# Designing a nanobody against YrkC

The target is YrkC, an uncharacterized protein from Bacillus subtilis.

Target sequence: MYYNPFSPQCYYYVTVPMYNDGRSVYWTIPNEMEKVHRGADLRSSYEDRNLLLKDYGPKPFVVNINRATKQNNTFRTALWTGKHFQVTLMSLGIGEDIGLEIHPNVDQFLRIEQGRGIVKMGKSKDHLNFQRNVYDDSAIVVPAGTWHNVINTGNTPLKLYSIYAPPNHPFGTVHETKADAVAAED

Starting nanobody, numbered sequentially along the chain: QLQLVESGGGLVQAGGSLRLSCTASGSYYKIGWFRQGPGKEREFVAYIKVKSGRTYYADSVKGRFTISRDNAKNTLYLQMNSLKSEDTAVYYCAAYIWTGRGSEAVWGKGTRVTVSS

Structure prediction before any mutation:
């Protein structure tokens, strides 16, 4: 109880979320004030709702990257573009790959958040002698000047995020499909 | 088929300037310059992404070299200022195209730059 003596004029609280014990428990009153405060909706978005996926750079930004990555259904969506690096989210359909490519001066980090695949890397496009299976929580580091590809070998969409240093795609890039990415040529 | 023709190489004194050109006969999504000095491996110099215009430079040339592109002429340029003896190399134009199987690089024949002391 918070407001016993306080009558319904709203007390406050405090946070106590701590639910339990009877003792503590003692006041588990569902509070209408919280609904009104949640009119801003920001709290709902932080904890239990989907994030609007767009480019939030270059402002300070915090996200559950696992949830953002799993939420993304586009081939590529820029999540945060700054001066020195860029975060993108990717989803590869079954049997789809990113595409064999080289970035002469961009280092790239990728992390698999859900699914199974294989990464192939090499000094030339015809000799990808570094190959490894990847799956949830696998980290992939592609040095600049390395031919590389990531291929979904699983039976569900492969969800991953990528960090380019420096940025590789325009601010706010969204490629709904791989074909869109190829057509954009950027 | 995409073809690349470089020009503008030559002999120049240290501290001097030179501008390289690369004319392309087709489309690509990024295009740039690489160089190979005597006894060295080919190294990245600069490139530009066509759609965004975003440019990238090797640390060794930042501030001295400027890459640019004339879309109407489909011609890539490299303005090289404050040249040093270590810039002596054969300079290659390289363009990247997407195919159904991934990216492919197409190379020009190169143009020689010699920087004398």
């Amino acid at each position: 109880m918070y407001y016993n003596p306080f009558s319904p004029q709203c007390y406050y609280y405090v946070t106590v979320p701590m639910y339990n014990d009877g003792r503590s428990v003692y006041w588990t009153i569902p509070n209408e004030m919280e609904k009104v405060h949640r009119g801003a909706d920001l709290r709902s978005s932080y904890e239990d709702r989907n994030l609007l996926l767009k480019d939030y750079g270059p402002k300070p930004f915090v996200v559950n990257i696992n949830r953002a990555t799993k939420q993304n259904n586009t081939f590529r969506t820029a999540l945060w573009t700054g001066k020195h690096f860029q975060v993108t989210l990717m989803s590869l359909g079954i049997g789809e790959d990113i595409g064999l490519e080289i970035h002469p001066n961009v280092d790239q980090f990728l992390r698999i958040e859900q699914g199974r695949g294989i990464v192939k890397m090499g000094k030339s496009k015809d000799h990808l002698n570094f190959q490894r299976n990847v799956y949830d929580d696998s980290a992939i580091v592609v040095p600049a000047g390395t031919w590389h590809n990531v291929i979904n070998t699983g039976n569900t969409p492969l969800k991953l995020y990528s960090i380019y240093a420096p940025p590789n795609h325009p601010f706010g890039t969204v490629h709904e499909t791989k074909a869109d990415a190829v057509a954009a040529e950027d | 088929q995409l073809q690349l023709v470089e020009s503008g190489g030559g002999l120049v004194q240290a501290g001097g300037s030179l501008r390289l050109s690369c004319t392309a006969s087709g489309s690509y999504y990024k295009i740039g310059w690489f160089r190979q000095g005597p006894g060295k491996e080919r190294e990245f110099v600069a490139y530009i992404k066509v759609k965004s215009g975003r440019t990238y430079y090797a640390d060794s040339v930042k501030g001295r070299f400027t890459i640019s592109r004339d879309n109407a002429k489909n011609t890539l340029y490299l303005q090289m200022n404050s040249l040093k003896s270590e810039d002596t190399a054969v300079y290659y134009c390289a363009a990247y195209i997407w195919t159904g199987r991934g990216s492919e690089a197409v190379w020009g024949k190169g143009t020689r730059v010699t920087v004398s002391s």

Every structure and binding outcome here comes from computation rather than experiment.

## Round 1: Y29R, K30S, K51I and G100P

Problem: Are these substitutions, spread across the binder's three recognition loops (CDR1, CDR2 and CDR3), harmful or helpful?

Solution: Neither, the prediction suggests. The starting design has no convincing placement on YrkC, and moving positive charges around while stiffening CDR3 does not give it one. The start remains the incumbent, the best design so far and the base for the next round.

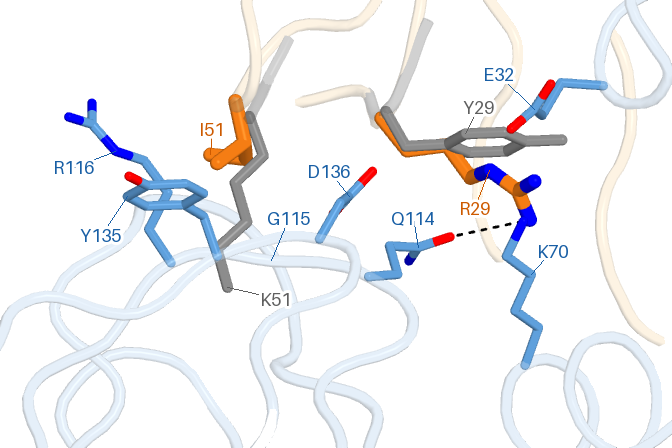
Binder K51I and Y29R near target E32, K70, R116 and Y135, with the old binder overlaid on the new pose (old side chains gray, new ones orange, target residues blue). In every panel, a dashed line is a polar contact in that particular model; the description keeps to bonds found in a majority of the models.

## Round 2: K30E

Problem: Relative to the incumbent, is the K30E variant a tighter or a looser binder?

Solution: Neither; predicted binding is equally poor. Reversing this CDR1 charge still leaves no dependable interface to interpret, so the starting design stays.

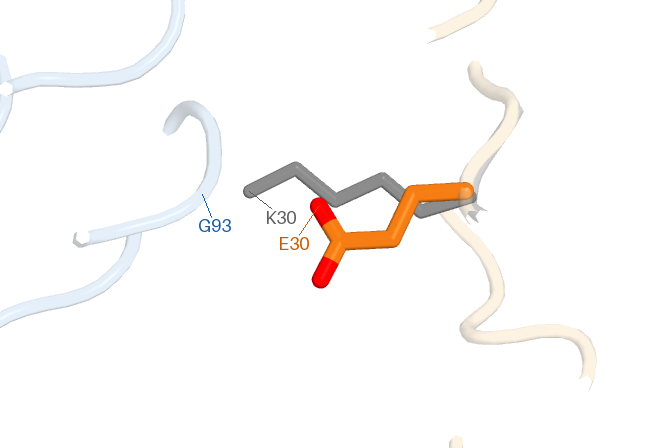
Binder K30E near target G93, with the old binder overlaid on the new pose.

## Round 3: Y47I, Y96F, W98K and S103T

Problem: After one substitution at the edge of CDR2 and three in CDR3, does the nanobody bind more or less avidly?

Solution: Far more avidly, according to the prediction, and a credible interface appears. Binder I47 rests against target P104, and binder F96 against target I102. Both replace tyrosines, and shedding those hydroxyls plausibly suits this nonpolar patch.

Binder K98 brings a positive charge that tryptophan lacks, forming a salt bridge with target E101 while lying against target V182. Binder T103 makes a backbone-to-backbone hydrogen bond with target L100, hydrogen-bonds to target E101, and nestles against target E101 and W147. No single substitution can take the credit, and all four enter the new incumbent.

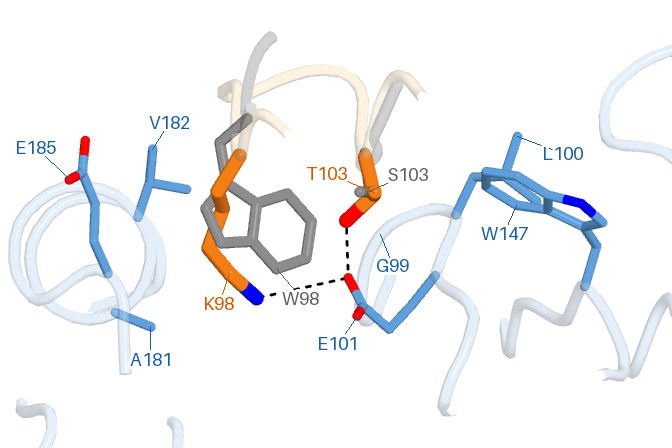
Binder S103T and W98K with target L100, E101, W147 and V182.

## Round 4: G100P, R101G and A105V

Problem: True or false: this CDR3 trio strengthens binding to the target.

Solution: True; predicted binding improves. Binder G100 has a backbone hydrogen bond to target K178, whereas P100 leans on target V182. Binder position 101 only grazes target L100, as either arginine or glycine. Binder V105 keeps alanine's contact with target W147, perhaps covering more of the ring with its extra methyl groups. Nearby, binder T103 gains a backbone hydrogen bond to target K125. The improvement belongs to the trio, which is carried forward.

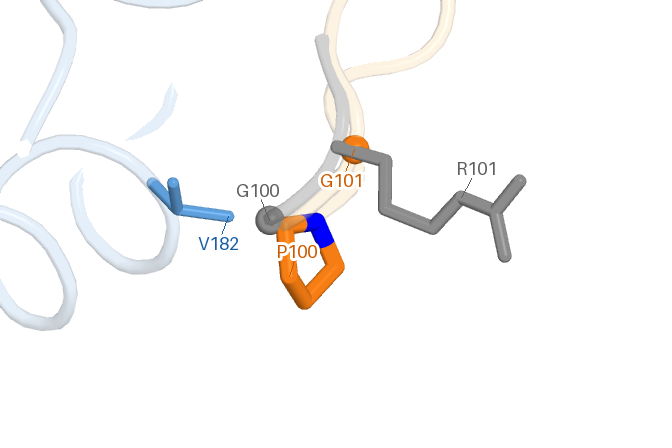
Binder G100P and R101G with target V182.

## Round 5: K98W, T103S and V105A

Problem: Is restoring these three starting residues expected to enhance or reduce affinity?

Solution: It is expected to reduce affinity sharply. Binder W98 still meets target V182 and also touches target E101, but cannot complement its charge. Binder S103 keeps threonine's backbone bonds while losing the hydrogen bond to target E101, and binder A105 no longer holds target W147. Binder F34 and F96 also leave target P104. New contacts from binder Y29, Y56 and Y57 apparently fail to compensate, and the incumbent stays.

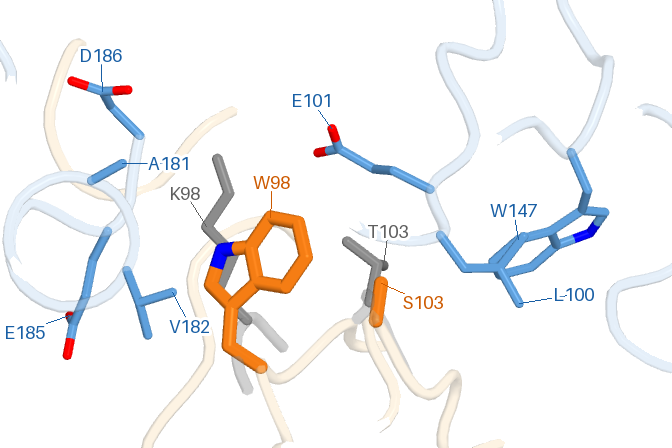
Binder T103S and K98W with target L100, E101, W147 and V182.

## Round 6: I47W, F96V and E104W

Problem: Does this combination improve binding, or is it a liability?

Solution: It is a major predicted liability, leaving no reliable binding position. In the incumbent, binder I47 and F96 together cover target I102, P104 and N105, while binder E104 forms a salt bridge with target K125. Enlarging one nonpolar side chain and shrinking the other may spoil the fit, and tryptophan cannot replace glutamate's charge. The set is dropped.

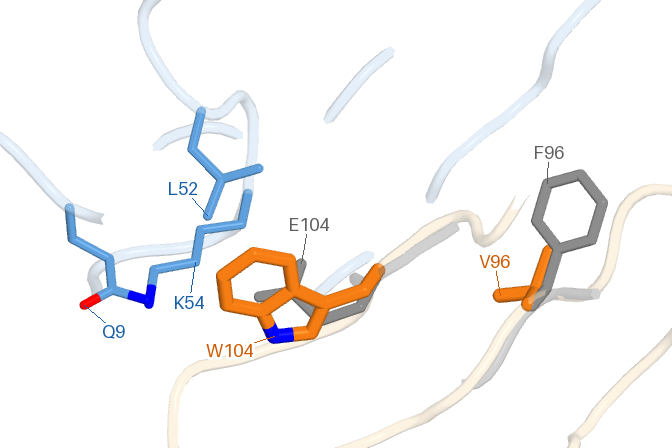
Binder E104W and F96V near target Q9, L52 and K54, with the old binder overlaid on the new pose.

## Round 7: K30W, T103Y and V105Y

Problem: Are three new aromatic side chains harmful or helpful?

Solution: Very harmful, it appears, and the modelled complex becomes uncertain. Binder K30 in the incumbent pairs with the charge of target E101 and hydrogen-bonds to the backbone of target I102. Binder T103 sits close against target L100 and E101, and binder V105 against target W147. Large rings may crowd these sites, though their separate effects are unknown. The incumbent stands.

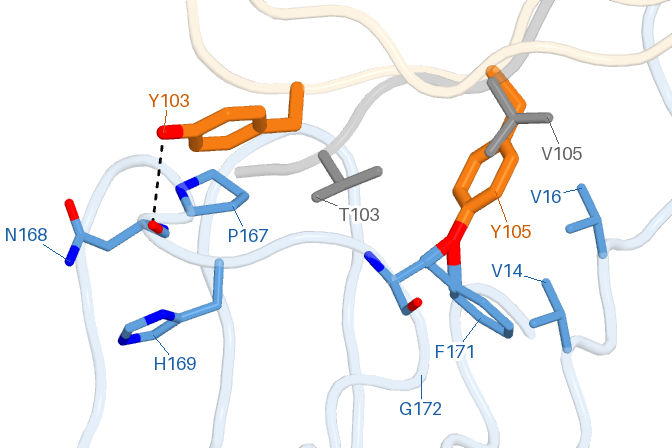
Binder T103Y and V105Y near target V14, V16, P167 and F171, with the old binder overlaid on the new pose.

## Round 8: P100G

Problem: With glycine back at this CDR3 position, is the variant a tighter or a looser binder than the incumbent?

Solution: Neither; computed affinity is about the same. Proline's packing against target V182 gives way to glancing contact with target K178 and V182. Elsewhere, binder R54 gains a hydrogen bond to the backbone of target N168, and binder K62 meets target T15. P100 stays in the incumbent, but seems unnecessary for the gain in round 4.

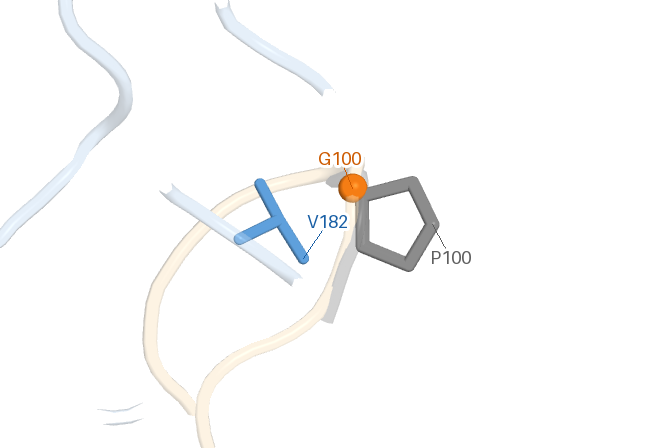
Binder P100G near target V182, with the old binder overlaid on the new pose.

## Round 9: K51V, F96Y and V105H

Problem: After these substitutions, does the nanobody bind more or less avidly?

Solution: Much less avidly in the prediction, with no trustworthy placement. The incumbent's K51, in CDR2, hydrogen-bonds to the backbone of target A184, which a valine side chain cannot do. The other substitutions add polar groups where binder F96 meets target I102 and P104, and where binder V105 meets target W147. Burying such groups without partners could be costly. None is kept.

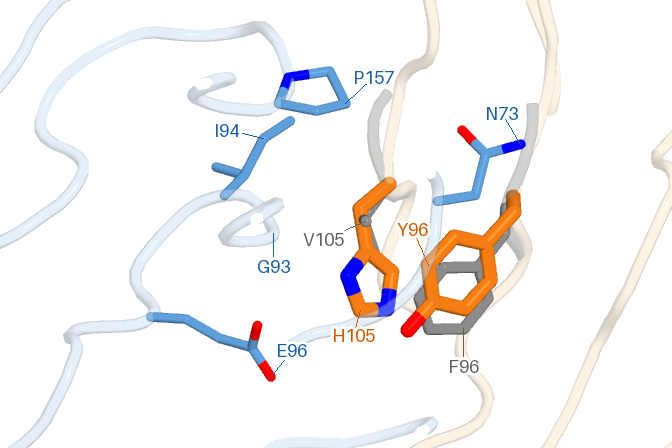
Binder V105H and F96Y near target N73, I94, E96 and P157, with the old binder overlaid on the new pose.

## Round 10: K98D, E104Q and V105Y

Problem: True or false: these CDR3 substitutions strengthen binding.

Solution: False; predicted binding is far weaker and the interface is no longer well defined. Binder K98, which rests on target V182, becomes an acid that nearby target E101 may repel. E104Q removes the charge that pairs with target K125, and V105Y adds bulk where valine meets target W147. Any of these could contribute, and the incumbent holds.

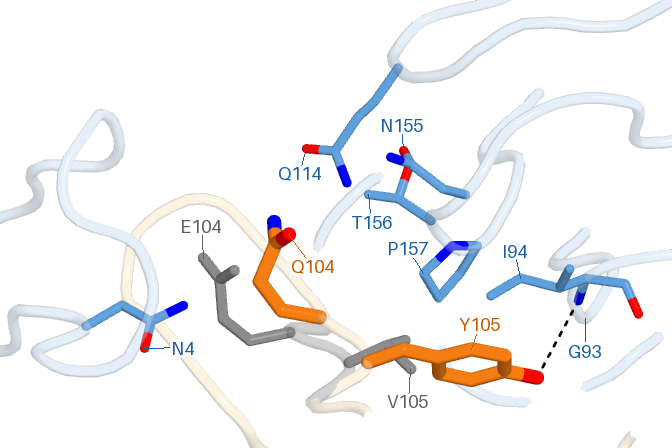
Binder V105Y and E104Q near target I94, Q114, N155 and P157, with the old binder overlaid on the new pose.

## Round 11: K30S

Problem: Is a small polar residue at this CDR1 position expected to enhance or reduce affinity?

Solution: It is expected to enhance affinity slightly. Binder K30 gives up its salt bridge with target E101 and its hydrogen bond to the backbone of target I102, and serine makes no lasting contact in their place.

The local contacts do not explain the gain, but the wider interface shifts. Binder S27 now hydrogen-bonds to target E185, binder Y29 reaches target D186, and binder S52 meets target P170. Against that, binder Y29 and K49 lose hydrogen bonds to target E101 and the N168 backbone, respectively, and binder F44 leaves target P104. A shorter side chain may let CDR1 settle against the target's C-terminal end. K30S joins the incumbent.

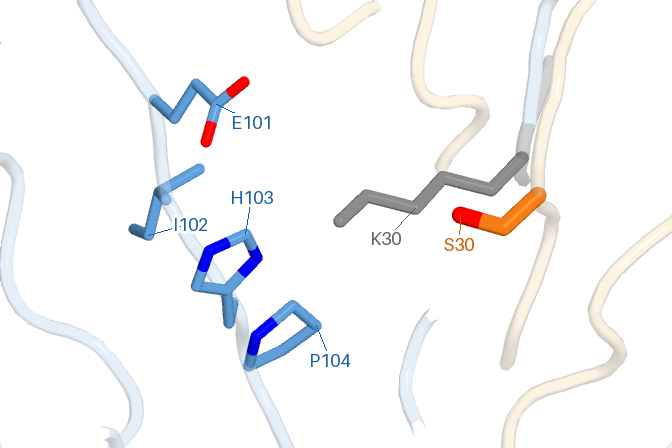
Binder K30S with target E101, I102, H103 and P104.

## Round 12: Y29H

Problem: Does a smaller ring in CDR1 improve binding, or is it a liability?

Solution: Neither; it is predicted to be roughly neutral. Histidine lies against target E185 and D186 as tyrosine does, suggesting either ring can serve. Binder F44 regains target P104, and binder T103 its hydrogen bond to target E101. Meanwhile, binder S27 and S52 lose their new contacts, and binder K98 approaches the like charge of target R76. These shifts may cancel out, and Y29 stays.

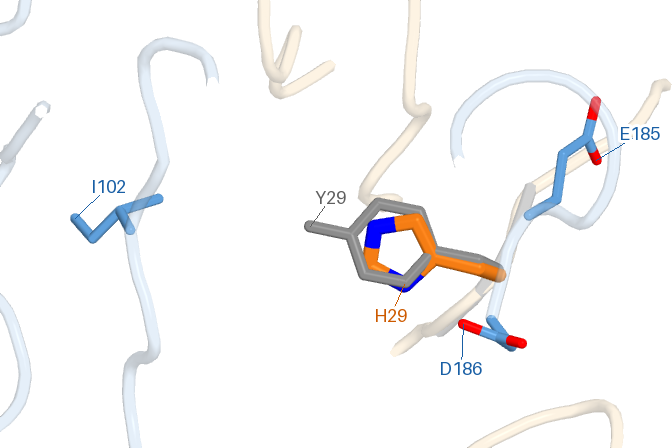
Binder Y29H with target I102, E185 and D186.

## Round 13: Y29K, I47Y, T99V and V105D

Problem: Is this set harmful or helpful?

Solution: Very harmful, the prediction says. Binder K29 gains a salt bridge with target E185 but loses tyrosine's contact with target D186. Binder D105 forms a salt bridge with target K125 while still touching target W147. Binder Y47 keeps target P104 but loses N105, and binder position 99 only brushes target V182 either way.

Elsewhere, binder F96 slips off target P104, and binder S27 and S52 lose contacts while F44 and K49 gain some. The new charge pairs may not repay the disturbed packing and the cost of holding aspartate against an aromatic ring. The incumbent remains.

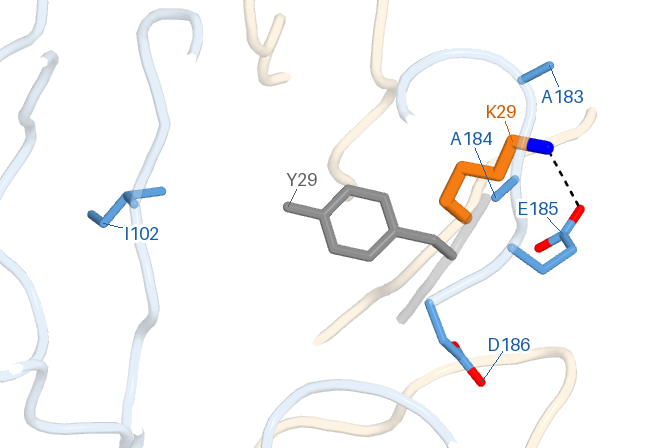
Binder Y29K with target I102, A184, E185 and D186.

## Round 14: I47Y, K98W, T103S and E104D

Problem: Is this variant a tighter or a looser binder than the incumbent?

Solution: Far looser, as modelled, with no dependable docking. Three substitutions undo much of round 3. They alter binder I47 at target P104 and N105, remove the charge binder K98 offers target E101, and trim binder T103 beside target W147. E104D keeps its charge but may fall short of target K125. The variant is discarded.

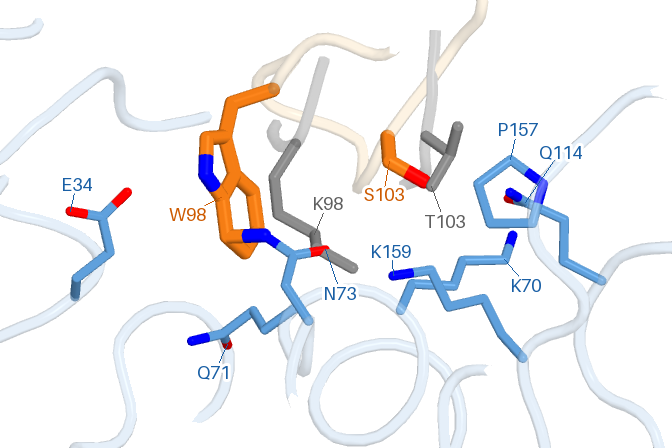
Binder T103S and K98W near target E34, K70, N73 and K159, with the old binder overlaid on the new pose.

## Round 15: Y29N, K98Y and V105Y

Problem: With these substitutions, does the nanobody bind more or less avidly?

Solution: Far less avidly, by computation, and its position becomes unclear. Y29N removes the ring lying along target E185 and D186, while K98Y removes the charge that pairs with target E101. Tyrosine again replaces the compact valine at target W147. Every variant carrying V105Y fares badly, though always alongside other substitutions. The incumbent is unchanged.

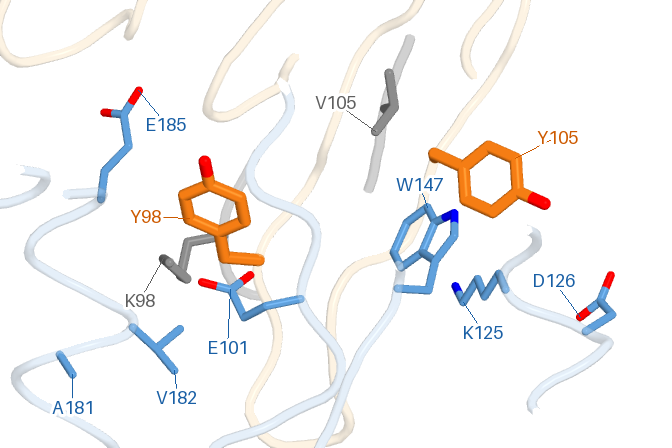
Binder K98Y and V105Y with target E101, K125, W147 and V182.

## Round 16: R54S

Problem: True or false: shortening this CDR2 side chain strengthens binding.

Solution: False; predicted binding is essentially unchanged. Binder R54 rests on target P167, whereas serine finds no steady partner. Binder K98 gains contact with target E185, while binder S27, Y29 and I47 lose contact with target E185, D186 and P104, respectively. The arginine seems dispensable, but it stays in the incumbent.

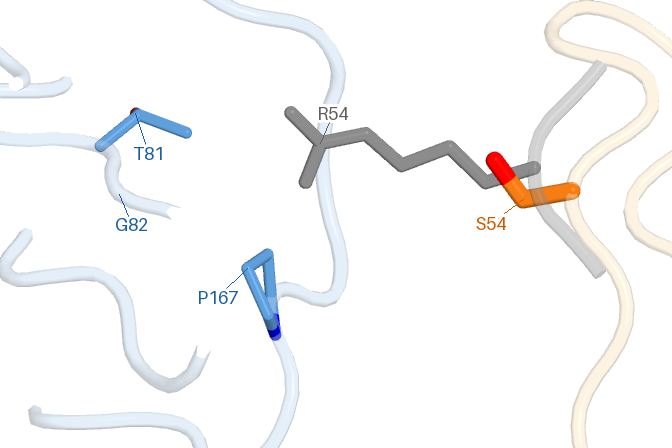
Binder R54S with target T81, G82 and P167.

## Round 17: Y29K, Y56L, K98M and V105L

Problem: Is this combination expected to enhance or reduce affinity?

Solution: It is expected to reduce affinity greatly, and no convincing complex emerges. The incumbent's Y29 lies against target E185 and D186, while its Y56 touches target P166 and hydrogen-bonds to the backbone of target P167. Both rings disappear. Methionine at binder position 98 resembles lysine in shape but cannot form the salt bridge with target E101, and leucine may fit target W147 differently from valine. The cause cannot be singled out, and the incumbent stays.

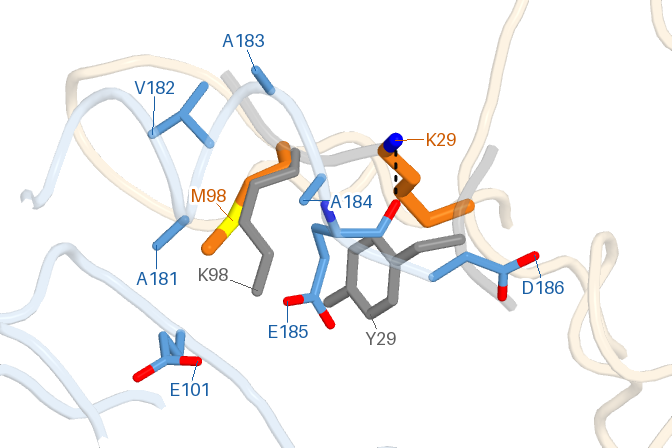
Binder Y29K and K98M with target E101, V182, E185 and D186.

## What YrkC wants from a binder

The best design is the incumbent from round 11, predicted to bind far better than the start. It carries K30S, Y47I, Y96F, W98K, G100P, R101G, S103T and A105V.

Final sequence: QLQLVESGGGLVQAGGSLRLSCTASGSYYSIGWFRQGPGKEREFVAIIKVKSGRTYYADSVKGRFTISRDNAKNTLYLQMNSLKSEDTAVYYCAAFIKTPGGTEVVWGKGTRVTVSS

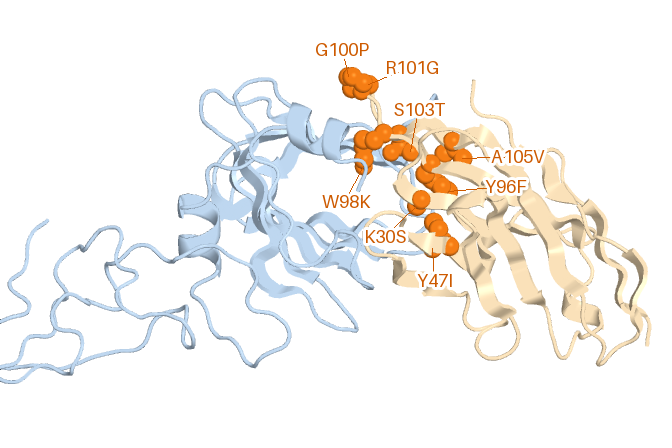
The final complex, with the target pale blue, the binder pale orange and side chains that differ from the start as orange spheres.

The predictions favor well-fitted nonpolar side chains: binder I47 and F96 around target I102 and P104, and a compact V105 at target W147. They also favor a positive binder K98 for target E101, a negative binder E104 for target K125, and a small binder T103 pairing its backbone with target L100. These preferences all come from grouped substitutions, so their individual weights are uncertain.

Single substitutions show a slight predicted preference for serine over lysine at binder position 30, and tolerance for Y29H, R54S and P100G. Binder Y29, K51 and Y56 extend the interface toward the target's C-terminal end and its loop at P166 to P170.

The predictions disfavor combinations that remove the positive charge at binder position 98, put aromatic rings at 47, 103 or 105, or add polarity at 96 or 105. Extra salt bridges alone do not ensure better predicted binding, so the surrounding packing is worth preserving.